The target was a DUF952 domain-containing protein from Vampirovibrio, possibly a single domain of the full protein. Its site combined helix, strand and loop surfaces.

Target sequence: MSHSETIYILCAPETFRQANLQGQFTTDSLATEGFIHASPGHQLNRVANAYFPEQSELLLLSVAVEALQAELRWEPSTHGELYPHLYGPLNLEAIVQTDLFRRQAHGGFEIRIP

Starting minibinder, 86 residues: MTREEKILKILRQLMRYLKEKMREKIKKEKEKDKEMTKEEKIKFSEKEAEKFLDKALKDGKINGEEYSIIRSMAIEIIKKRGGDFY

Modelled complex:
Amino acid sequence: MSHSETIYILCAPETFRQANLQGQFTTDSLATEGFIHASPGHQLNRVANAYFPEQSELLLLSVAVEALQAELRWEPSTHGELYPHLYGPLNLEAIVQTDLFRRQAHGGFEIRIP
Amino acid sequence: MTREEKILKILRQLMRYLKEKMREKIKKEKEKDKEMTKEEKIKFSEKEAEKFLDKALKDGKINGEEYSIIRSMAIEIIKKRGGDFY
């Protein structure tokens, strides 16, 4: 219980606001790709800067794997590194912390694991 | 299965196909000591998407309208991702 695996999800703050209104977290990728994109901590800066170029703010969701209701699969990226994919909606009680990050003046995000 | 559900199912299959094809392509280019640009990755993915959809159309899995819709959705995702998939 005191030691658990954490995975991370980056999203627009609006996505999280909608999740709270609806009672579960979903993404466009759940519909179009079949899963919610998540990330291990060491890939967060790459993901933020590669896949969120138009966002001025990102919310970091820290997710407790043991609390997940949907199926988690670790699958390789186009570069071969394993990323966690959640095959279903994210139940809100699995989100154990949120942190807001703003794009820095020189154009990048600096995401720090809590 | 509704038409929208069918479209999304095939789109999901296409996105998985594109990831597999890009992974193979990146590996092959790396063996040539070559790194693909974002533009090259997008162009490759768009071409592979058309190959997949051409086959789905030929096999009768989709019609022309469905082809156009799925292609448009895939191109949007490909461009947003710069041809990489994680």
């Amino acid at each position: 219980m005191s030691h658990s695996e954490t995975i991370y999800i980056l999203c627009a703050p609006e996505t999280f606001r909608q999740a709270n209104l609806q009672g579960q977290f979903t993404t466009d990728s759940l519909a179009t790709e079949g899963f919610i994109h998540a990330s291990p901590g060491h890939q967060l800066n790459r993901v933020a800067n590669a896949y969120f170029p138009e966002q001025s703010e990102l919310l970091l969701l820290s997710v407790a794997v043991e609390a997940l209701q949907a199926e988690l699969r670790w699958e390789p990226s186009t570069h071969g590194e394993l990323y966690p994919h959640l095959y279903g909606p994210l139940n809100l009680e699995a989100i154990v912390q949120t942190d807001l990050f703003r794009r820095q003046a020189h154009g990048g995000f600096e995401i720090r694991i809590p | 299965m509704t038409r929208e559900e069918k479209i999304l199912k095939i789109l999901r299959q296409l996105m998985r196909y594109l990831k597999e094809k890009m992974r193979e392509k990146i590996k092959k280019e790396k063996e040539k000591d070559k790194e693909m640009t974002k533009e090259e990755k997008i162009k490759f993915s768009e071409k592979e998407a058309e190959k997949f959809l051409d086959k789905a159309l030929k096999d009768g899995k989709i019609n022309g309208e469905e082809y156009s819709i799925i292609r448009s959705m895939a191109i949007e995702i490909i461009k947003k991702r710069g041809g990489d998939f994680y």

The site included target residues A31 to G34, a stretch from E75 to H79, and a largely aromatic patch of H37, V47, Y51, Y83 and H85. Binder helix 1 ran along the first two stretches, while the end of helix 3 and the C-terminal loop reached the patch. All structures and effects on binding described here were computed, with nothing measured. Each mutant was made from the best design so far, the incumbent, and every substitution was in the binder.

The first mutant combined M22N and D84Y. Binder M22 had rested on target T78, while D84 had touched target Y51 and hydrogen-bonded to T78 and H79. The mutant came out behind in the prediction and was dropped. N22 still met target T78, and Y84 lay against Y51, S77 and H79 with a hydrogen bond to S77. These contacts may not have repaid the loss of the aspartate's bonds, though either substitution could have been responsible.

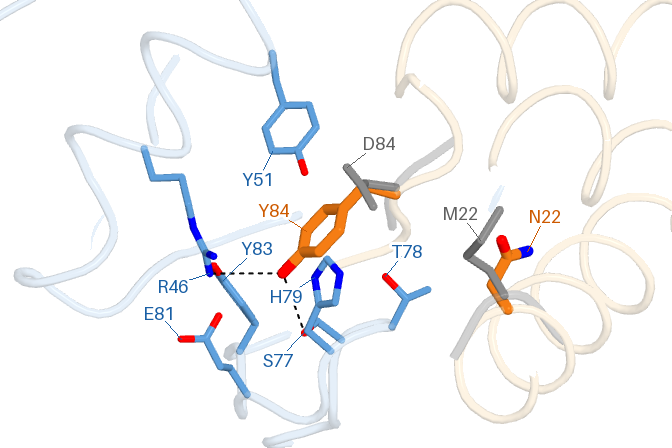
D84Y and M22N near target Y51, S77, T78 and H79, with old side chains gray, new ones orange and target residues blue. Dashes in these pictures mark polar contacts in a single prediction; the discussion ignores those that don't recur across predictions.

L11N and R12V changed a leucine that touched target T32 and an arginine that hydrogen-bonded to the target's A31 backbone and lay across E33 and G34. The pair was predicted to be neutral, so the incumbent stayed. N11 bonded to the target's T32 backbone and V12 kept the E33 and G34 contacts, while binder R16 lost its salt bridge to target E75. The new hydrogen bond may have offset the losses.

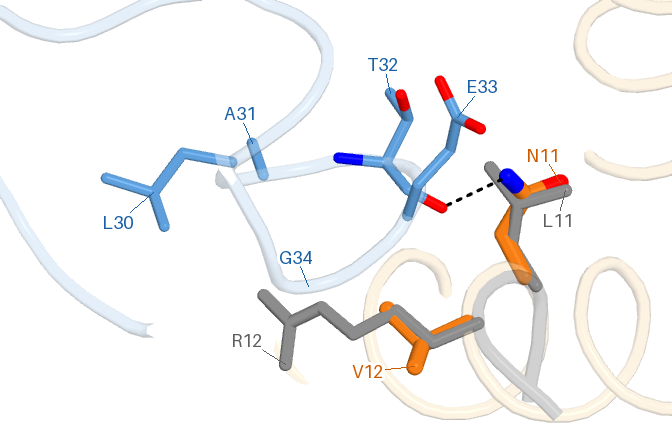
R12V and L11N beside target residues L30 to G34.

Next came L11A and M15N, where the binder's leucine had met target T32 and its methionine E33. Predicted affinity was higher, and this mutant became the incumbent. Both smaller side chains only grazed their partners, but binder L8 gained contact with target T32, and binder K19 and R23 with target S77. Less bulk may have let helix 1 settle more favorably.

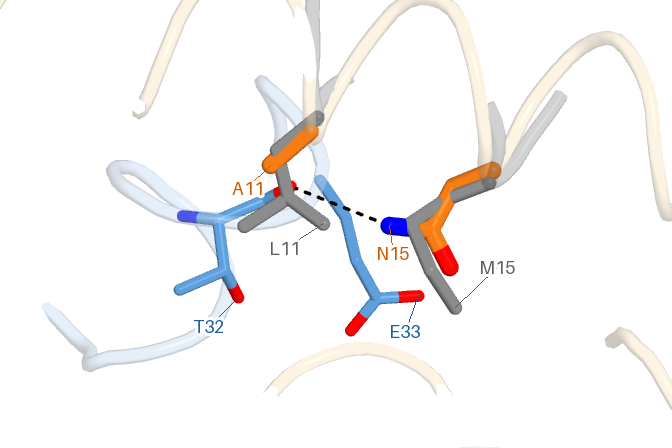
M15N and L11A opposite target T32 and E33.

L8E replaced a leucine lying on target A31 and T32. Its companion, Y86D, replaced a tyrosine that nestled among target H37, V47, Y51 and Y83, with backbone hydrogen bonds to H37 and H85. The pair was predicted to be strongly deleterious and was discarded. The binder could no longer be placed reliably, so new contacts were unknown. Putting carboxylates where nonpolar surfaces had met was a plausible cost.

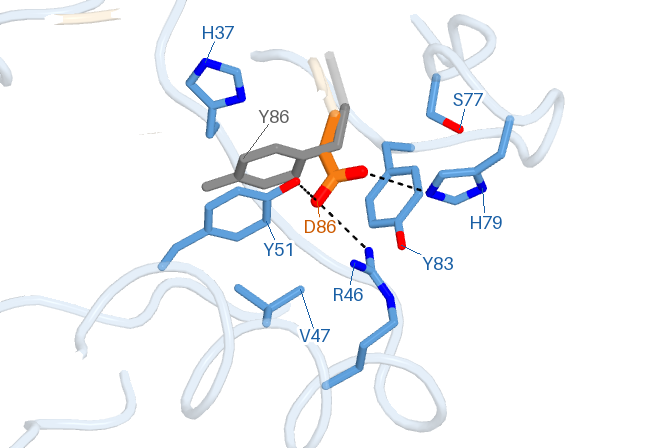
Y86D with target H37, V47, Y51 and Y83.

M22F and F85Y both altered residues touching target T78, to which the backbone of binder F85 also hydrogen-bonded. The modelled interaction got much weaker, and the incumbent stood. Both new residues preserved those contacts, but binder I26 lost target T78 and binder R23 lost target S77. Binder R16 also moved away from the like-charged target R73. Crowding near T78 was possible, although the contacts did not explain so large a drop.

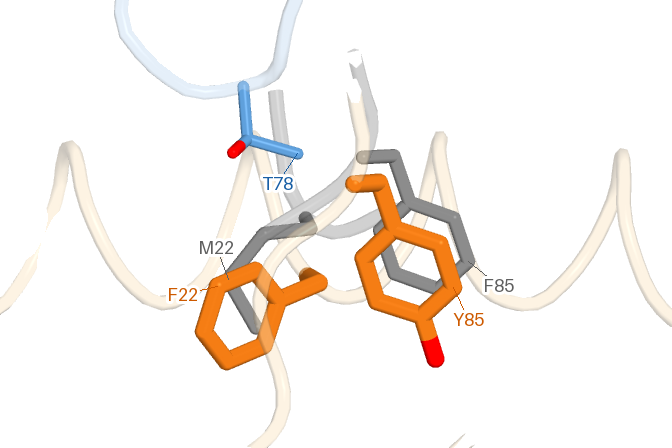
F85Y and M22F around target T78.

Another mutant paired R81L with Y86N. Binder R81 had formed a salt bridge with target E33 and leaned on H37 and Y51, and Y86 had occupied the aromatic patch. This design came out far behind in the prediction and was set aside. No dependable binding pose emerged, perhaps because a charge pair and a large ring had been removed together.

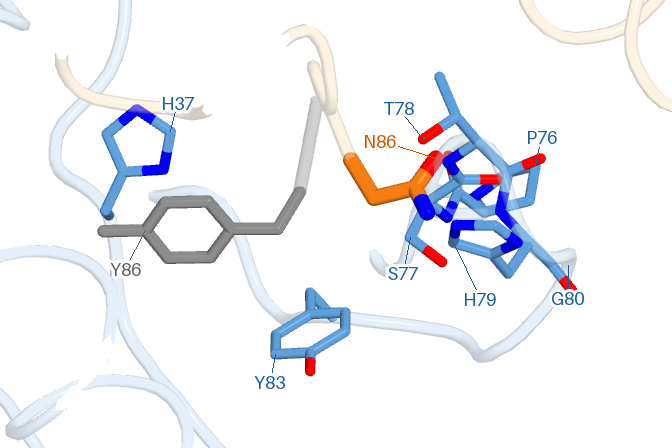
Y86N, laid onto the earlier design's pose, near target H37, P76 to G80 and Y83.

R81A and D84K replaced that same salt-bridging arginine and an aspartate then hydrogen-bonded to target H79. They were predicted to destabilize the complex severely, and neither was kept. The binder's position was again uncertain. Losing the bridge to target E33 may have mattered, but its effect could not be separated from the charge reversal at binder position 84.

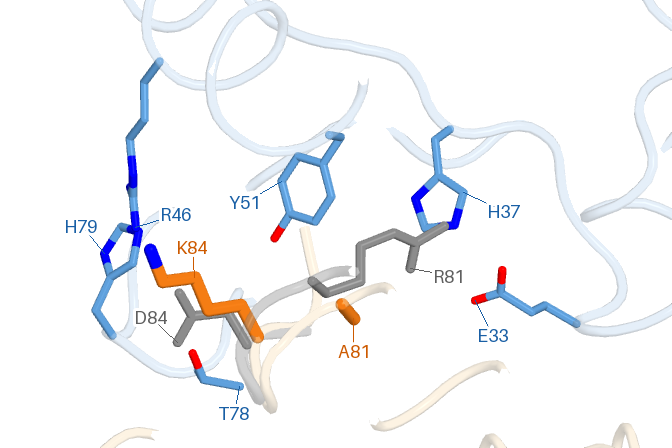
D84K and R81A with target E33, H37, Y51 and H79.

L8Y changed the leucine on target A31 and T32, and S72N changed a helix 3 serine with no persistent target contact. The modelled interaction got stronger, and both were carried forward. Y8 kept the leucine's partners, N72 made no lasting contact, and binder R12 gained target T32. Binder R16 no longer sat near target R73, and binder R23 lost its packing against S77. Broader coverage by the ring or reduced repulsion may have helped, but neither substitution was tested alone.

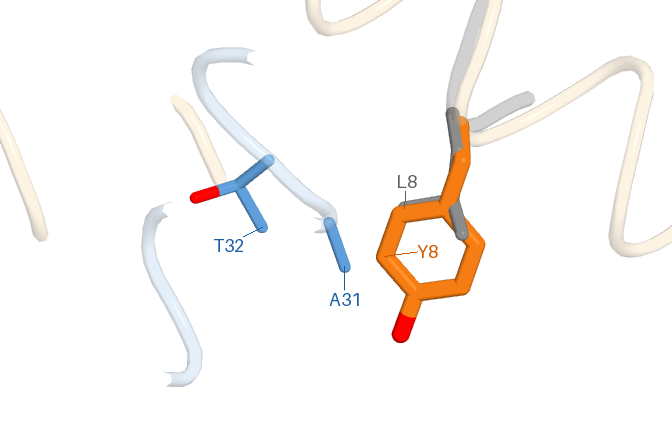
L8Y beside target A31 and T32.

I77R and R81L followed. Binder I77 had only brushed target T32 and E33, whereas R81 had bridged to E33, hydrogen-bonded to H37 and touched Y51. Predicted affinity was much lower, leaving the incumbent in place. R77 took over the salt bridge, L81 retained only target Y51, and new hydrogen bonds elsewhere came with lost packing at target T32 to G34. Pairing with E33 from another position apparently could not replace an arginine that also reached H37.

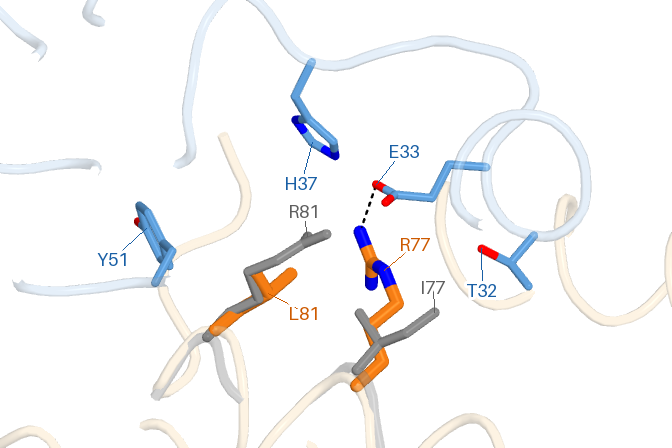
R81L and I77R near target T32, E33, H37 and Y51.

R12L and K80R replaced the arginine that spanned target A31 to G34 and bonded to the A31 backbone, along with a lysine that skimmed target A50 and Y51. The mutant was predicted to be highly deleterious and was not retained. L12 touched only target E33, R80 remained peripheral, and binder M73 lost target T32. The shrunken footprint at position 12 seemed the likelier cause.

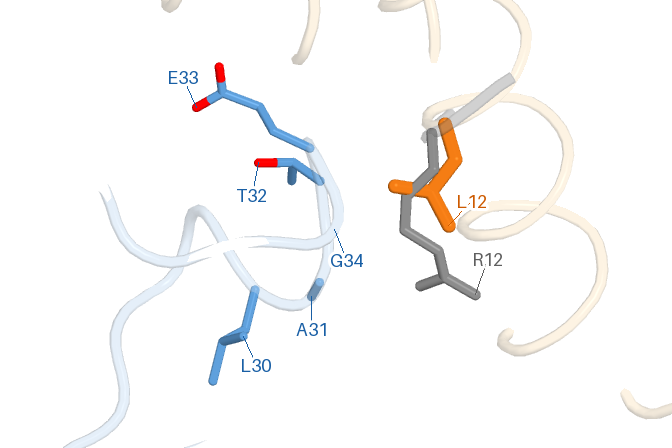
R12L alongside target residues L30 to G34.

R23H and I26K lay further along helix 1. Binder R23 had contacted target P76 and T78 and bonded to the S77 backbone, and I26 had rested on T78. The prediction put this mutant far behind the incumbent. H23 kept only target T78, K26 bonded to that residue's backbone, and binder D84 lost its contacts with target Y51 and H79. Poorer packing here may have also unsettled the binder's C-terminal loop.

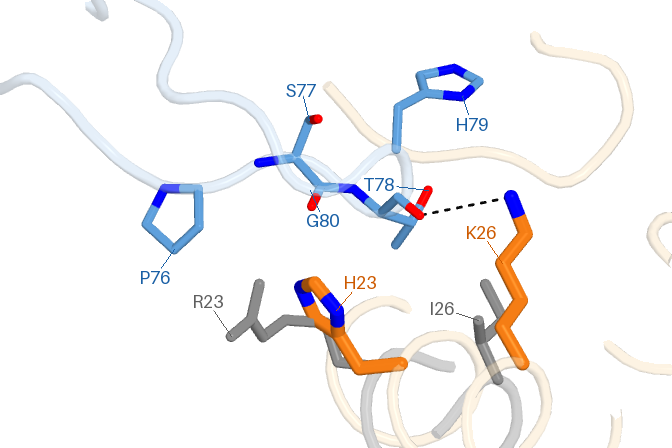
R23H and I26K beside target residues P76 to G80.

R23M changed the same arginine at target P76 to T78, together with M73L at a methionine touching target T32. The pair was predicted to stabilize the complex and gave a new incumbent. M23 held target P76 and T78 without the S77 hydrogen bond, L73 scarcely reached T32, and binder D84 lost its bond to target H79. Methionine may have supplied the reach that histidine lacked, without the cost of partly burying a charge.

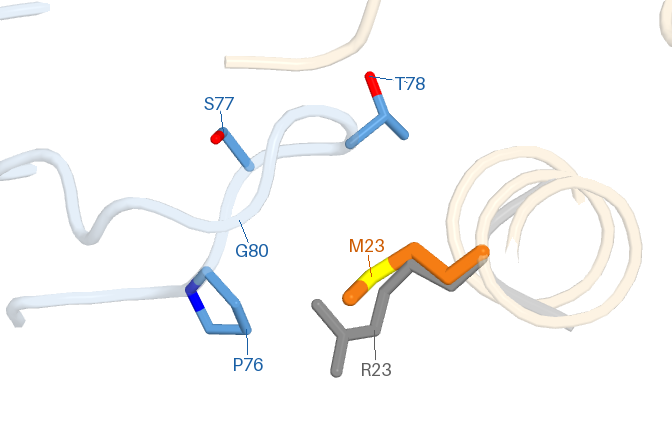
R23M with target P76, S77, T78 and G80.

R12L was then combined with N15R. Binder R12 had covered target A31 to G34, and N15 had touched E33. Predicted affinity fell sharply, and the mutant was rejected. L12 again met only target E33, while R15 formed a salt bridge with it and reached F35. Binder Y8 lost target T32, and binder R81 lost target H37. Besides the lost contacts at position 12, a rival arginine at target E33 may have displaced R81.

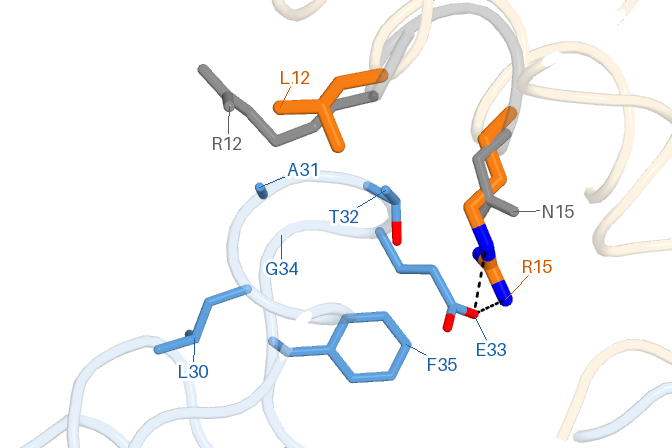
R12L and N15R along target residues L30 to F35.

R71Y and L73M changed an arginine with no regular target partner and the leucine grazing target T32. Predicted affinity was essentially unchanged, so the incumbent remained. Y71 found no steady partner either, and M73 regained packing against T32. This suggested that position 73 was tolerant and that R23M had driven the earlier gain, although R71Y kept this from being a clean test.

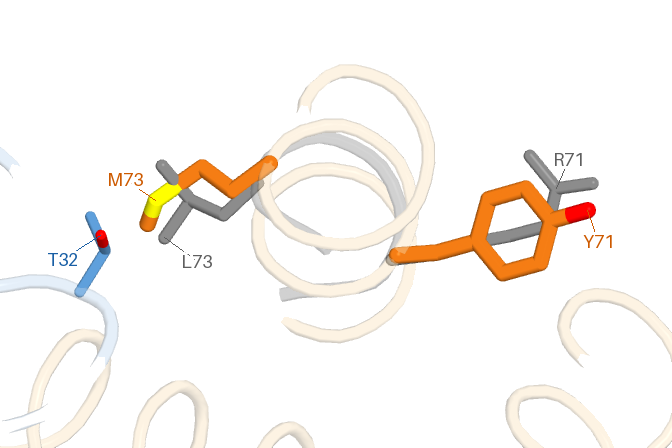
L73M and R71Y with target T32.

Y8W and Y86N replaced the binder tyrosines lying, respectively, on target A31 and T32 and in the aromatic patch. The modelled interaction became far weaker, and neither was adopted. There was no trustworthy pose from which to read contacts. As with the other mutants lacking Y86, loss of its ring was a likely cause, though the tryptophan could have contributed.

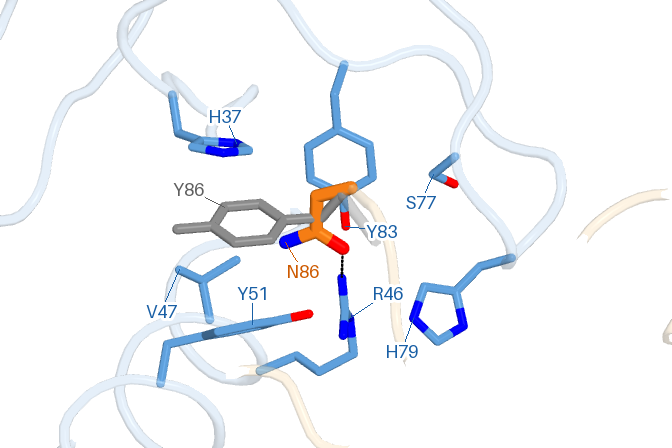
Y86N with target H37, V47, Y51 and Y83.

R12A and D84N altered the arginine across target A31 to G34 and the aspartate that now touched and hydrogen-bonded to target Y51. They were predicted to destabilize the complex greatly and were not kept. A12 contacted only target E33, while N84 shifted to touch H79 and bond with T78. Like leucine, alanine gave up the G34 contact that valine had preserved, which may have mattered alongside the lost Y51 bond.

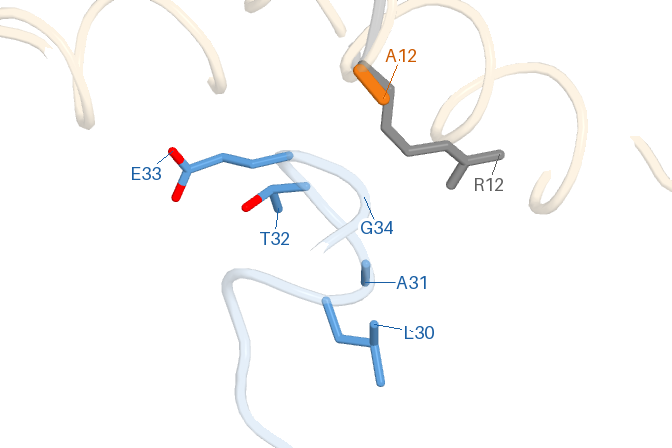
R12A next to target residues L30 to G34.

The best design overall carried L8Y, L11A, M15N, R23M, S72N and M73L. It came out far ahead of the start in the prediction, with a confidently modelled interface.

Final sequence: MTREEKIYKIARQLNRYLKEKMMEKIKKEKEKDKEMTKEEKIKFSEKEAEKFLDKALKDGKINGEEYSIIRNLAIEIIKKRGGDFY

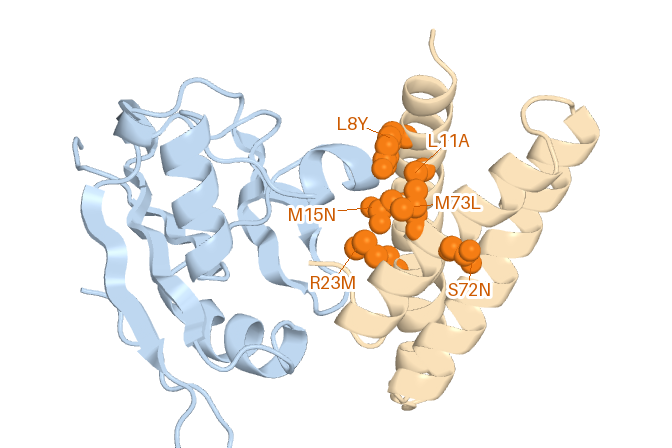
The whole final complex, with the target pale blue, the binder pale orange and side chains that differ from the start as orange spheres.

The predictions favored a binder with tyrosine at position 86 in the target's aromatic patch and arginine at 81 linking target E33, H37 and Y51. Every mutant that replaced either fell far behind, although substitutions always came in pairs, so individual roles remained inferences. Arginine was also favored at binder position 12, covering target A31 to G34. Valine was tolerated there alongside L11N, whereas mutants with leucine or alanine fared badly. At target T78, the favored arrangement used backbone hydrogen bonds from binder F85 and nonpolar packing from M22, M23 and I26, with binder D84 nearby bonding to target Y51.

Facing target A31 to E33, the predictions preferred tyrosine at binder position 8 and smaller side chains at 11 and 15, while 71 and 73 appeared permissive. They disfavored designs that put small polar residues at 86, moved the arginine from 81 to 77, added one at 15 while removing R12, or brought extra aromatic bulk or more polar side chains against target T78.